# Mutating a minibinder against a ParB/Sulfiredoxin domain-containing protein

The target, a ParB/Sulfiredoxin domain-containing protein from Pseudonocardiaceae: MVDRVDALIEHATGIFNAPNSVVDRDKYAALMSDMAERGWQGPPLLVDGENAFTGSHRIAAVSDLWNRERITVEIPYVQVADLCAEFDIDFDALVEDWVAGSGDMLDLSDRLTELLPAEVVAYLGMDLH

The starting 63-residue minibinder: RRRRRRRRRFRFYIRIVIRFLRRRYGKNADVDKLVDDYFDSGDDDEDDFREVLSQIFRIARRQ

Predicted structure:
């Protein structure tokens, strides 16, 4: 399962929009130091275009390293459309059904995690929030 | 803080929906304006968010 996800990884030095704010300043400072030394550590981002479902702290760290120190960090990412195609999920149908939903909404990312193999969800860090 | 997190989440999901609508129906200036106005408003109300989603779908489908 993870091998199939890794085959979809792309790299960018661009900017991704994160869904969450940075909340733990001590963890964040340690992350920035580690990233400056070792680059990106951890799983690829899951994204739709430039919109990241995961990795808000790492995205902020990459941005700060460039803005403050001119350090470039390549970001590994997987497009959600590619992931869905690999696992026979119709992402466009998922989005359409989510918008048309009955009013008891699951978060779109929660709905996606219900359809993906648990190993993939864990690998991409989708299950901890 | 909760209102700021809700607003960020709503904007994130609108960006996902816009990409879907552009894939299916093409780019639409009226949709783009509605989304820009919503983002500029700072609105964090869930009912307003649902209404904006409904409106952008309605407008995009008319094409």
């Amino acid at each position: 399962m993870v091998d199939r996800v890794d085959a979809l990884i792309e790299h960018a030095t661009g900017i991704f929009n994160a869904p969450n704010s940075v909340v733990d300043r001590d963890k964040y400072a340690a992350l920035m130091s580690d990233m400056a030394e070792r680059g990106w550590q951890g799983p690829p981002l899951l994204v739709d275009g430039e919109n990241a479902f995961t990795g808000s702290h790492r995205i902020a760290a990459v941005s700060d390293l460039w803005n403050r120190e001119r350090i470039t960090v390549e970001i590994p990412y997987v497009q959600v459309a590619d992931l869905c195609a690999e696992f026979d999920i119709d992402f466009d149908a998922l989005v359409e059904d989510w918008v048309a939903g009955s009013g008891d909404m699951l978060d779109l990312s929660d709905r996606l995690t219900e359809l993906l193999p648990a190993e993939v969800v864990a690998y991409l860090g989708m299950d901890l929030h | 803080r909760r209102r700021r997190r809700r607003r960020r989440r709503f904007r994130f999901y609108i960006r996902i929906v816009i990409r879907f609508l552009r894939r299916r129906y093409g780019k639409n200036a009226d949709v783009d304006k509605l989304v820009d106005d919503y983002f500029d408003s700072g609105d964090d109300d869930e009912d307003d968010f649902r209404e904006v989603l409904s409106q952008i779908f309605r407008i995009a489908r008319r094409q």

The site combined target loops around P19, D48 and N51 to F53 with a helix bearing hydrophobic V95, W98 and V99 beside acidic D92 and E96. Binder helix 1 spanned both regions, while helix 3 lay against the target helix and the loop after it. All structures and changes in binding came from computation, not experiment. Each variant was made from, and compared with, the best design so far, called the baseline.

## F20A+R50K+R61K

With F20A+R50K+R61K, the binder was predicted to end up binding better. On helix 1, A20 kept the phenylalanine's contacts with target D92 and V95 but no longer reached E96. That glutamate now formed a salt bridge with binder K61, where arginine had only grazed it, and a hydrogen bond with binder Y25. K50 lost the arginine's hold on target G103 and M105. Removing the ring may have opened E96 to polar partners, though no mutation was isolated. All three were carried forward.

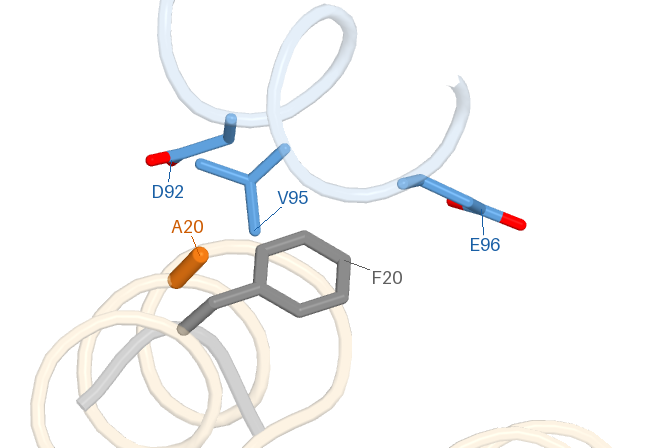
F20A beside target D92, V95 and E96, with the old side chain gray, the new one orange and target residues blue. Each close-up shows one of several predicted models, with close polar atoms joined by dashes; the text goes by what most predictions agree on, which may be fewer bonds.

## F57V

When F57V was introduced into the baseline, predicted binding improved. This helix 3 position rested against target E96 and V99 both before and after, so the contacts did not explain the gain; perhaps the compact valine fitted more easily. It joined the baseline.

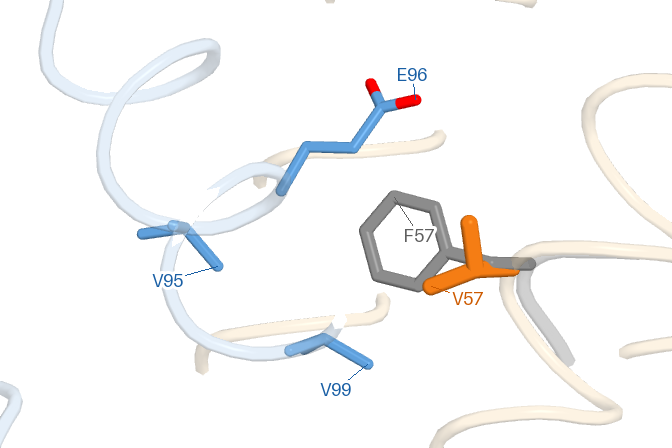
F57V beside target V95, E96 and V99.

## R9A

The model suggested that R9A left affinity about where it was. In the baseline, this helix 1 arginine only brushed target P19, and alanine settled against target M105 instead. The long charged side chain apparently contributed little. The baseline stayed unchanged.

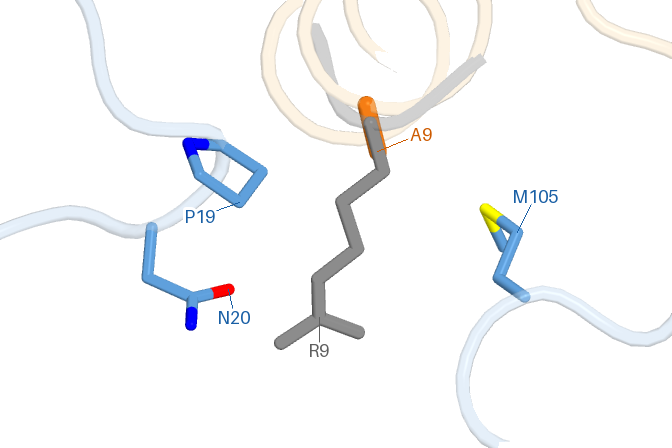
R9A near target P19, N20 and M105.

## V17A+R19N+D48E

As for V17A+R19N+D48E, the binder was predicted to bind worse. On helix 1, V17 had nestled among target V95, W98 and V99, whereas alanine scarcely reached V95. N19 replaced the arginine's salt bridge to target D48 with a hydrogen bond. The binder's own residue 48, on helix 3, made no lasting contact in either form. Lost hydrophobic packing was a plausible cause, and the variant was dropped.

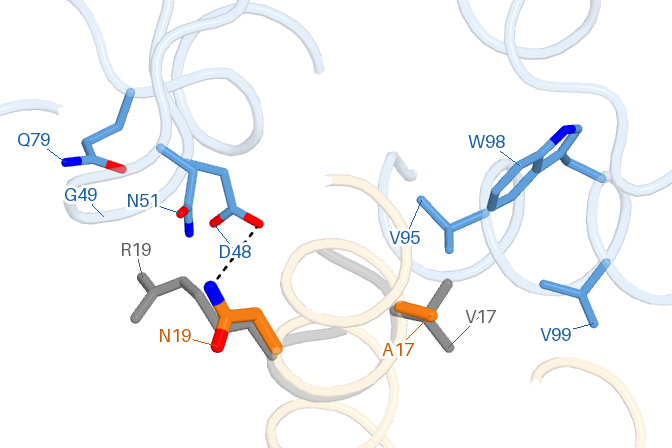
R19N and V17A with target D48, V95, W98 and V99.

## R24E

When R24E entered the baseline, computed binding weakened greatly. R24, on helix 1, had lain against target D92 and A93 and paired with E96. Glutamate broke that salt bridge and put a negative charge near target D90, D92 and E96, making repulsion the likely explanation. Arginine was retained.

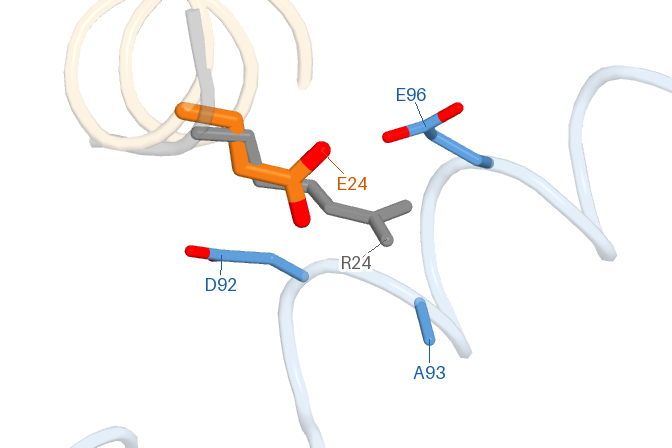
R24E facing target D92, A93 and E96.

## F12Y

The model suggested that F12Y lowered affinity. F12, on helix 1, had fitted against target P19, N51, A52 and F53. Tyrosine added a hydrogen bond to the A52 backbone but lost F53, and binder I16 came away from target D48. Accommodating the hydroxyl probably shifted the ring, costing more than the bond returned. Phenylalanine stayed.

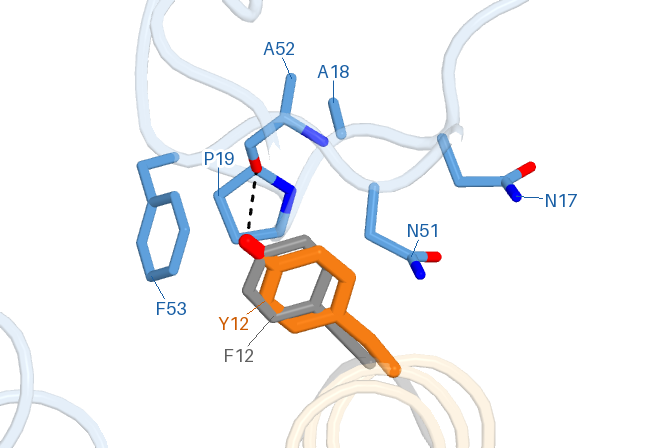
F12Y among target P19, N51, A52 and F53.

## I16V+V17A+D43S

With I16V+V17A+D43S, predicted binding ended up much worse. On helix 1, V16 kept target F53 and F91 but lost D48, while A17 only skimmed target V95 and W98 and lost V99. Binder loop position 43 had no persistent contact before or after. Shortening neighbouring side chains probably left the hydrophobic centre underfilled, and the variant was set aside.

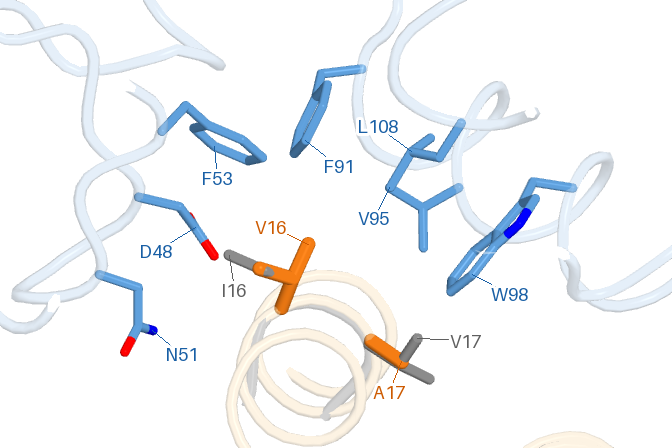
I16V and V17A with target D48, F53, F91, V95 and W98.

## F10H+V17A+R19K

Introducing F10H+V17A+R19K weakened modelled binding sharply. Neither residue at helix 1 position 10 engaged the target steadily. A17 again fell short of filling the space by target V95, W98 and V99, and K19 touched target D48 without the arginine's salt bridge. Either loss could have mattered. None of these mutations was kept.

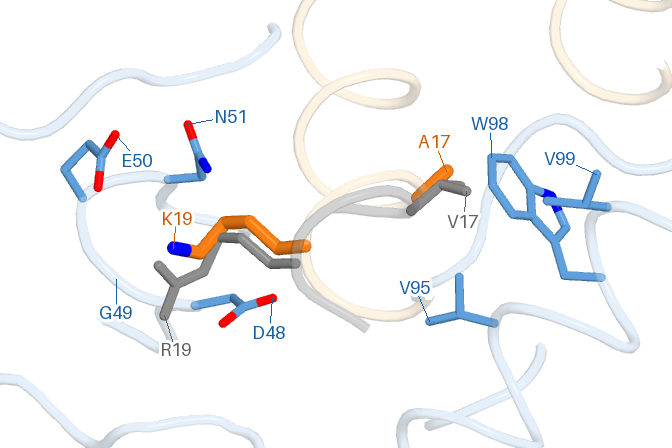
R19K and V17A with target D48, V95, W98 and V99.

## F12M+K50Q+L53Y

The model put affinity far lower for F12M+K50Q+L53Y. In the baseline, F12 sat against the target loops, while on helix 3, L53 leaned on target W98 and K50 grazed target S102 and G103. The variant could not be placed reliably on the target, so there were no new contacts to interpret. It was discarded.

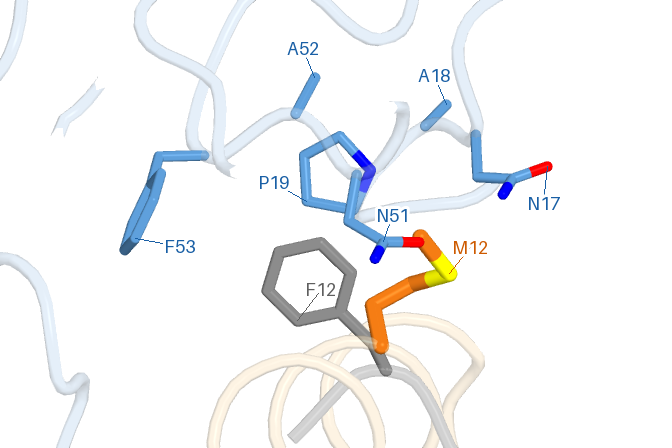
The site of F12M, with target P19, N51, A52 and F53.

## F10M

As for F10M, the binder was expected to bind about as well as before. The flexible methionine reached target M105, where phenylalanine had made no steady contact. That peripheral packing seemed worth little, and the baseline stood.

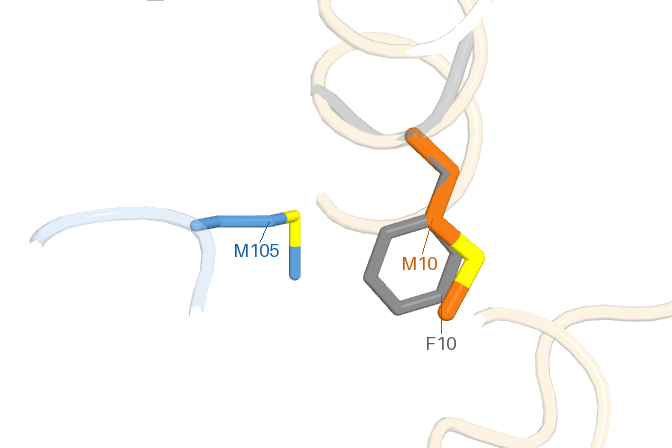
F10M beside target M105.

## R9A+I16V+R19N

When R9A+I16V+R19N was introduced, predicted binding was essentially unchanged. A9 met target M105, V16 held target F53 and F91 but released D48, and N19 hydrogen-bonded to target D48 in place of the salt bridge. Binder K50 gained a salt bridge to target D104, which may have offset small losses, although binder E46 also approached that acid.

The variant was not adopted, but its tolerance of I16V and R19N pointed to V17A as the likelier liability in the earlier combinations.

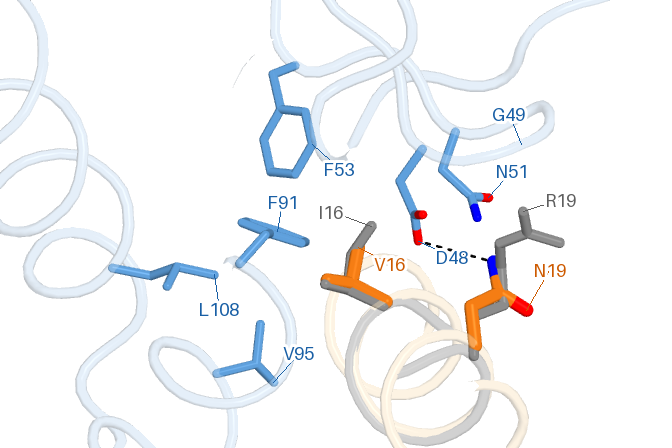
I16V and R19N with target D48, F53 and F91.

## F10I+I16V+V57W

With F10I+I16V+V57W, computed binding ended up far worse. I10 picked up target M105, and V16 again lost target D48. W57 kept the valine's contacts with target E96 and V99 and hydrogen-bonded to E96, but binder Y25 lost its packing there. Excess bulk at 57 would fit the earlier preference for valine over phenylalanine, though tryptophan was not tested alone. The baseline was kept.

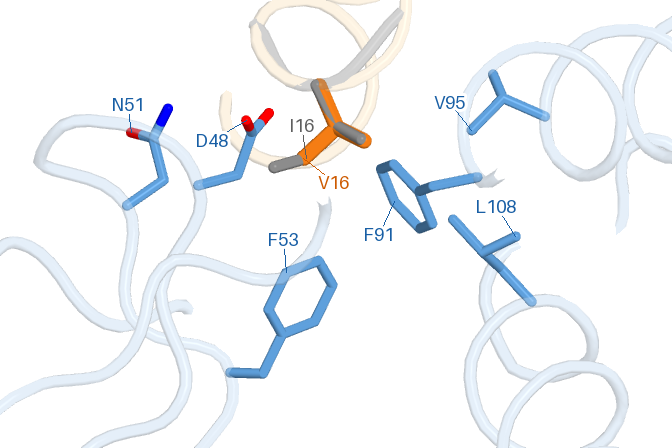
I16V beside target D48, F53 and F91.

## F10Y+R15S+R23K

The model suggested that F10Y+R15S+R23K left affinity much lower. Along helix 1, Y10 gained target M105, while S15 hardly reached target N51, against which arginine had rested. R23 had bridged target D48 and D92, but lysine paired only with D92. Arginine's broad guanidinium group may span those acids better, although the loss at 15 could also have contributed. The variant was dropped.

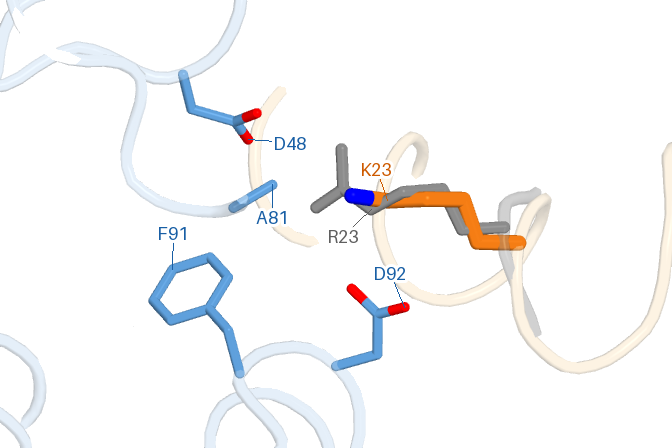
R23K with target D48, F91 and D92.

## R23E

When R23E was introduced alone, predicted binding weakened severely. Glutamate lost the salt bridges to target D48 and D92, keeping only a glancing contact with D92. Binder R19 now paired with target D92, apparently without making up the loss. As at position 24, an acid seemed poorly suited to this acidic surface, and arginine stayed.

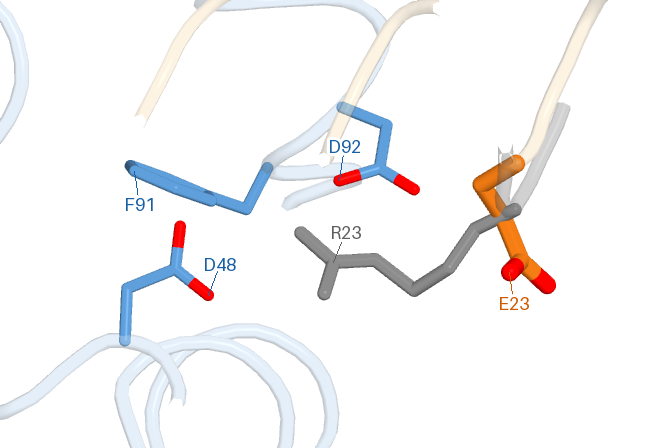
R23E facing target D48, F91 and D92.

## R8L+F10S+F12L

As for R8L+F10S+F12L, the binder was predicted to bind much worse. Early in helix 1, L8 loosened the arginine's contact with target P19, and S10 merely brushed target M105. L12 kept target P19 and N51 but lost A52 and F53, and binder I16, R24 and V57 also shed contacts. Leucine may have been a poor substitute for the flat ring, though its effect was not isolated. The baseline stood.

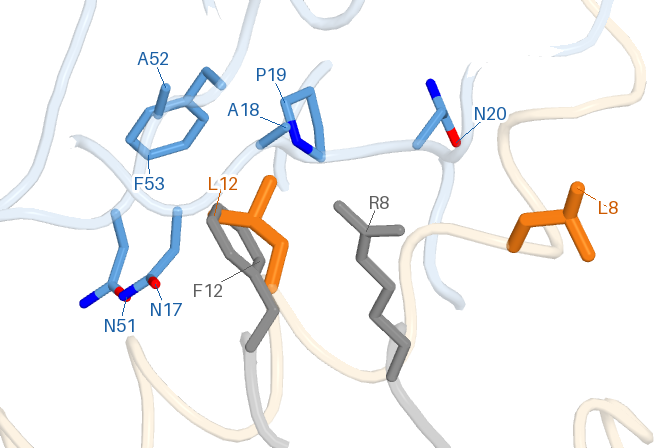
F12L and R8L with target P19, N20, N51, A52 and F53.

## R9A+S54K+I56L

The model suggested that R9A+S54K+I56L raised affinity. A9 grazed target P19, as arginine had, and also M105. On helix 3, K54 extended the serine's light contact with target V99 to A100 and G101, while position 56 stayed off the interface. Binder F12 gained target A18, and binder K50 settled against target D104, with binder E46's like charge nearby.

Since R9A alone had been neutral, the helix 3 mutations may have helped through added positive charge or a shift in the helix, but the contacts did not settle this. All three were kept.

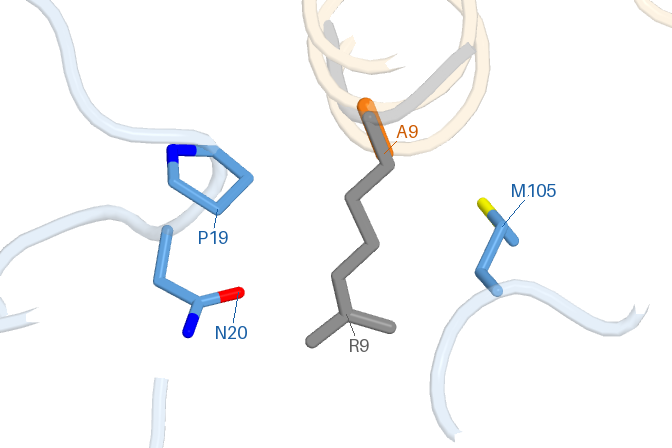
R9A beside target P19, N20 and M105.

## The final design and what the target favors

The best design carried R9A+F20A+R50K+S54K+I56L+F57V+R61K and was predicted to bind far better than the start, with a confidently modelled interface.

Its sequence: RRRRRRRRAFRFYIRIVIRALRRRYGKNADVDKLVDDYFDSGDDDEDDFKEVLKQLVRIAKRQ

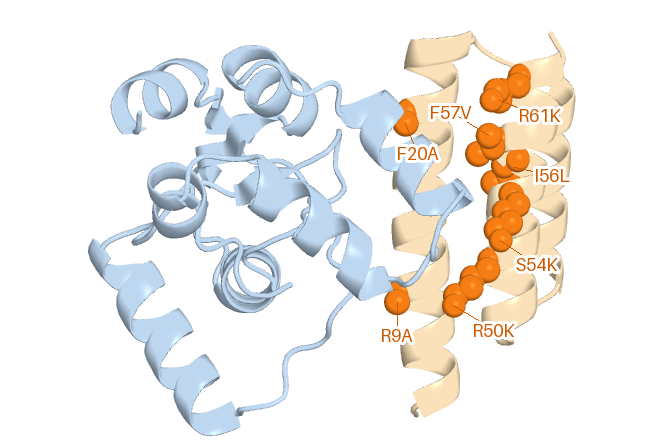
The final complex, with the target pale blue, the binder pale orange and side chains that differ from the start as orange spheres.

The predictions favored a closely fitted hydrophobic centre: binder F12 against target P19, A52 and F53, an aliphatic residue at 16 against target F53 and F91, and V17 against target V95, W98 and V99. Binder Y13 and L53 also covered target W98, though neither was varied alone. Smaller side chains suited the positions near target E96, namely valine at 57 and, with less direct evidence, alanine at 20.

Around that centre, the predictions favored positive charge: binder R23 between target D48 and D92, and R24, joined by K61, at target E96. Binder positions 9 and 10 tolerated alanine and methionine respectively. The changes to avoid were acids at 23 or 24, tyrosine at 12 and, judging from combined mutations, other replacements of F12, alanine at 17 and tryptophan at 57.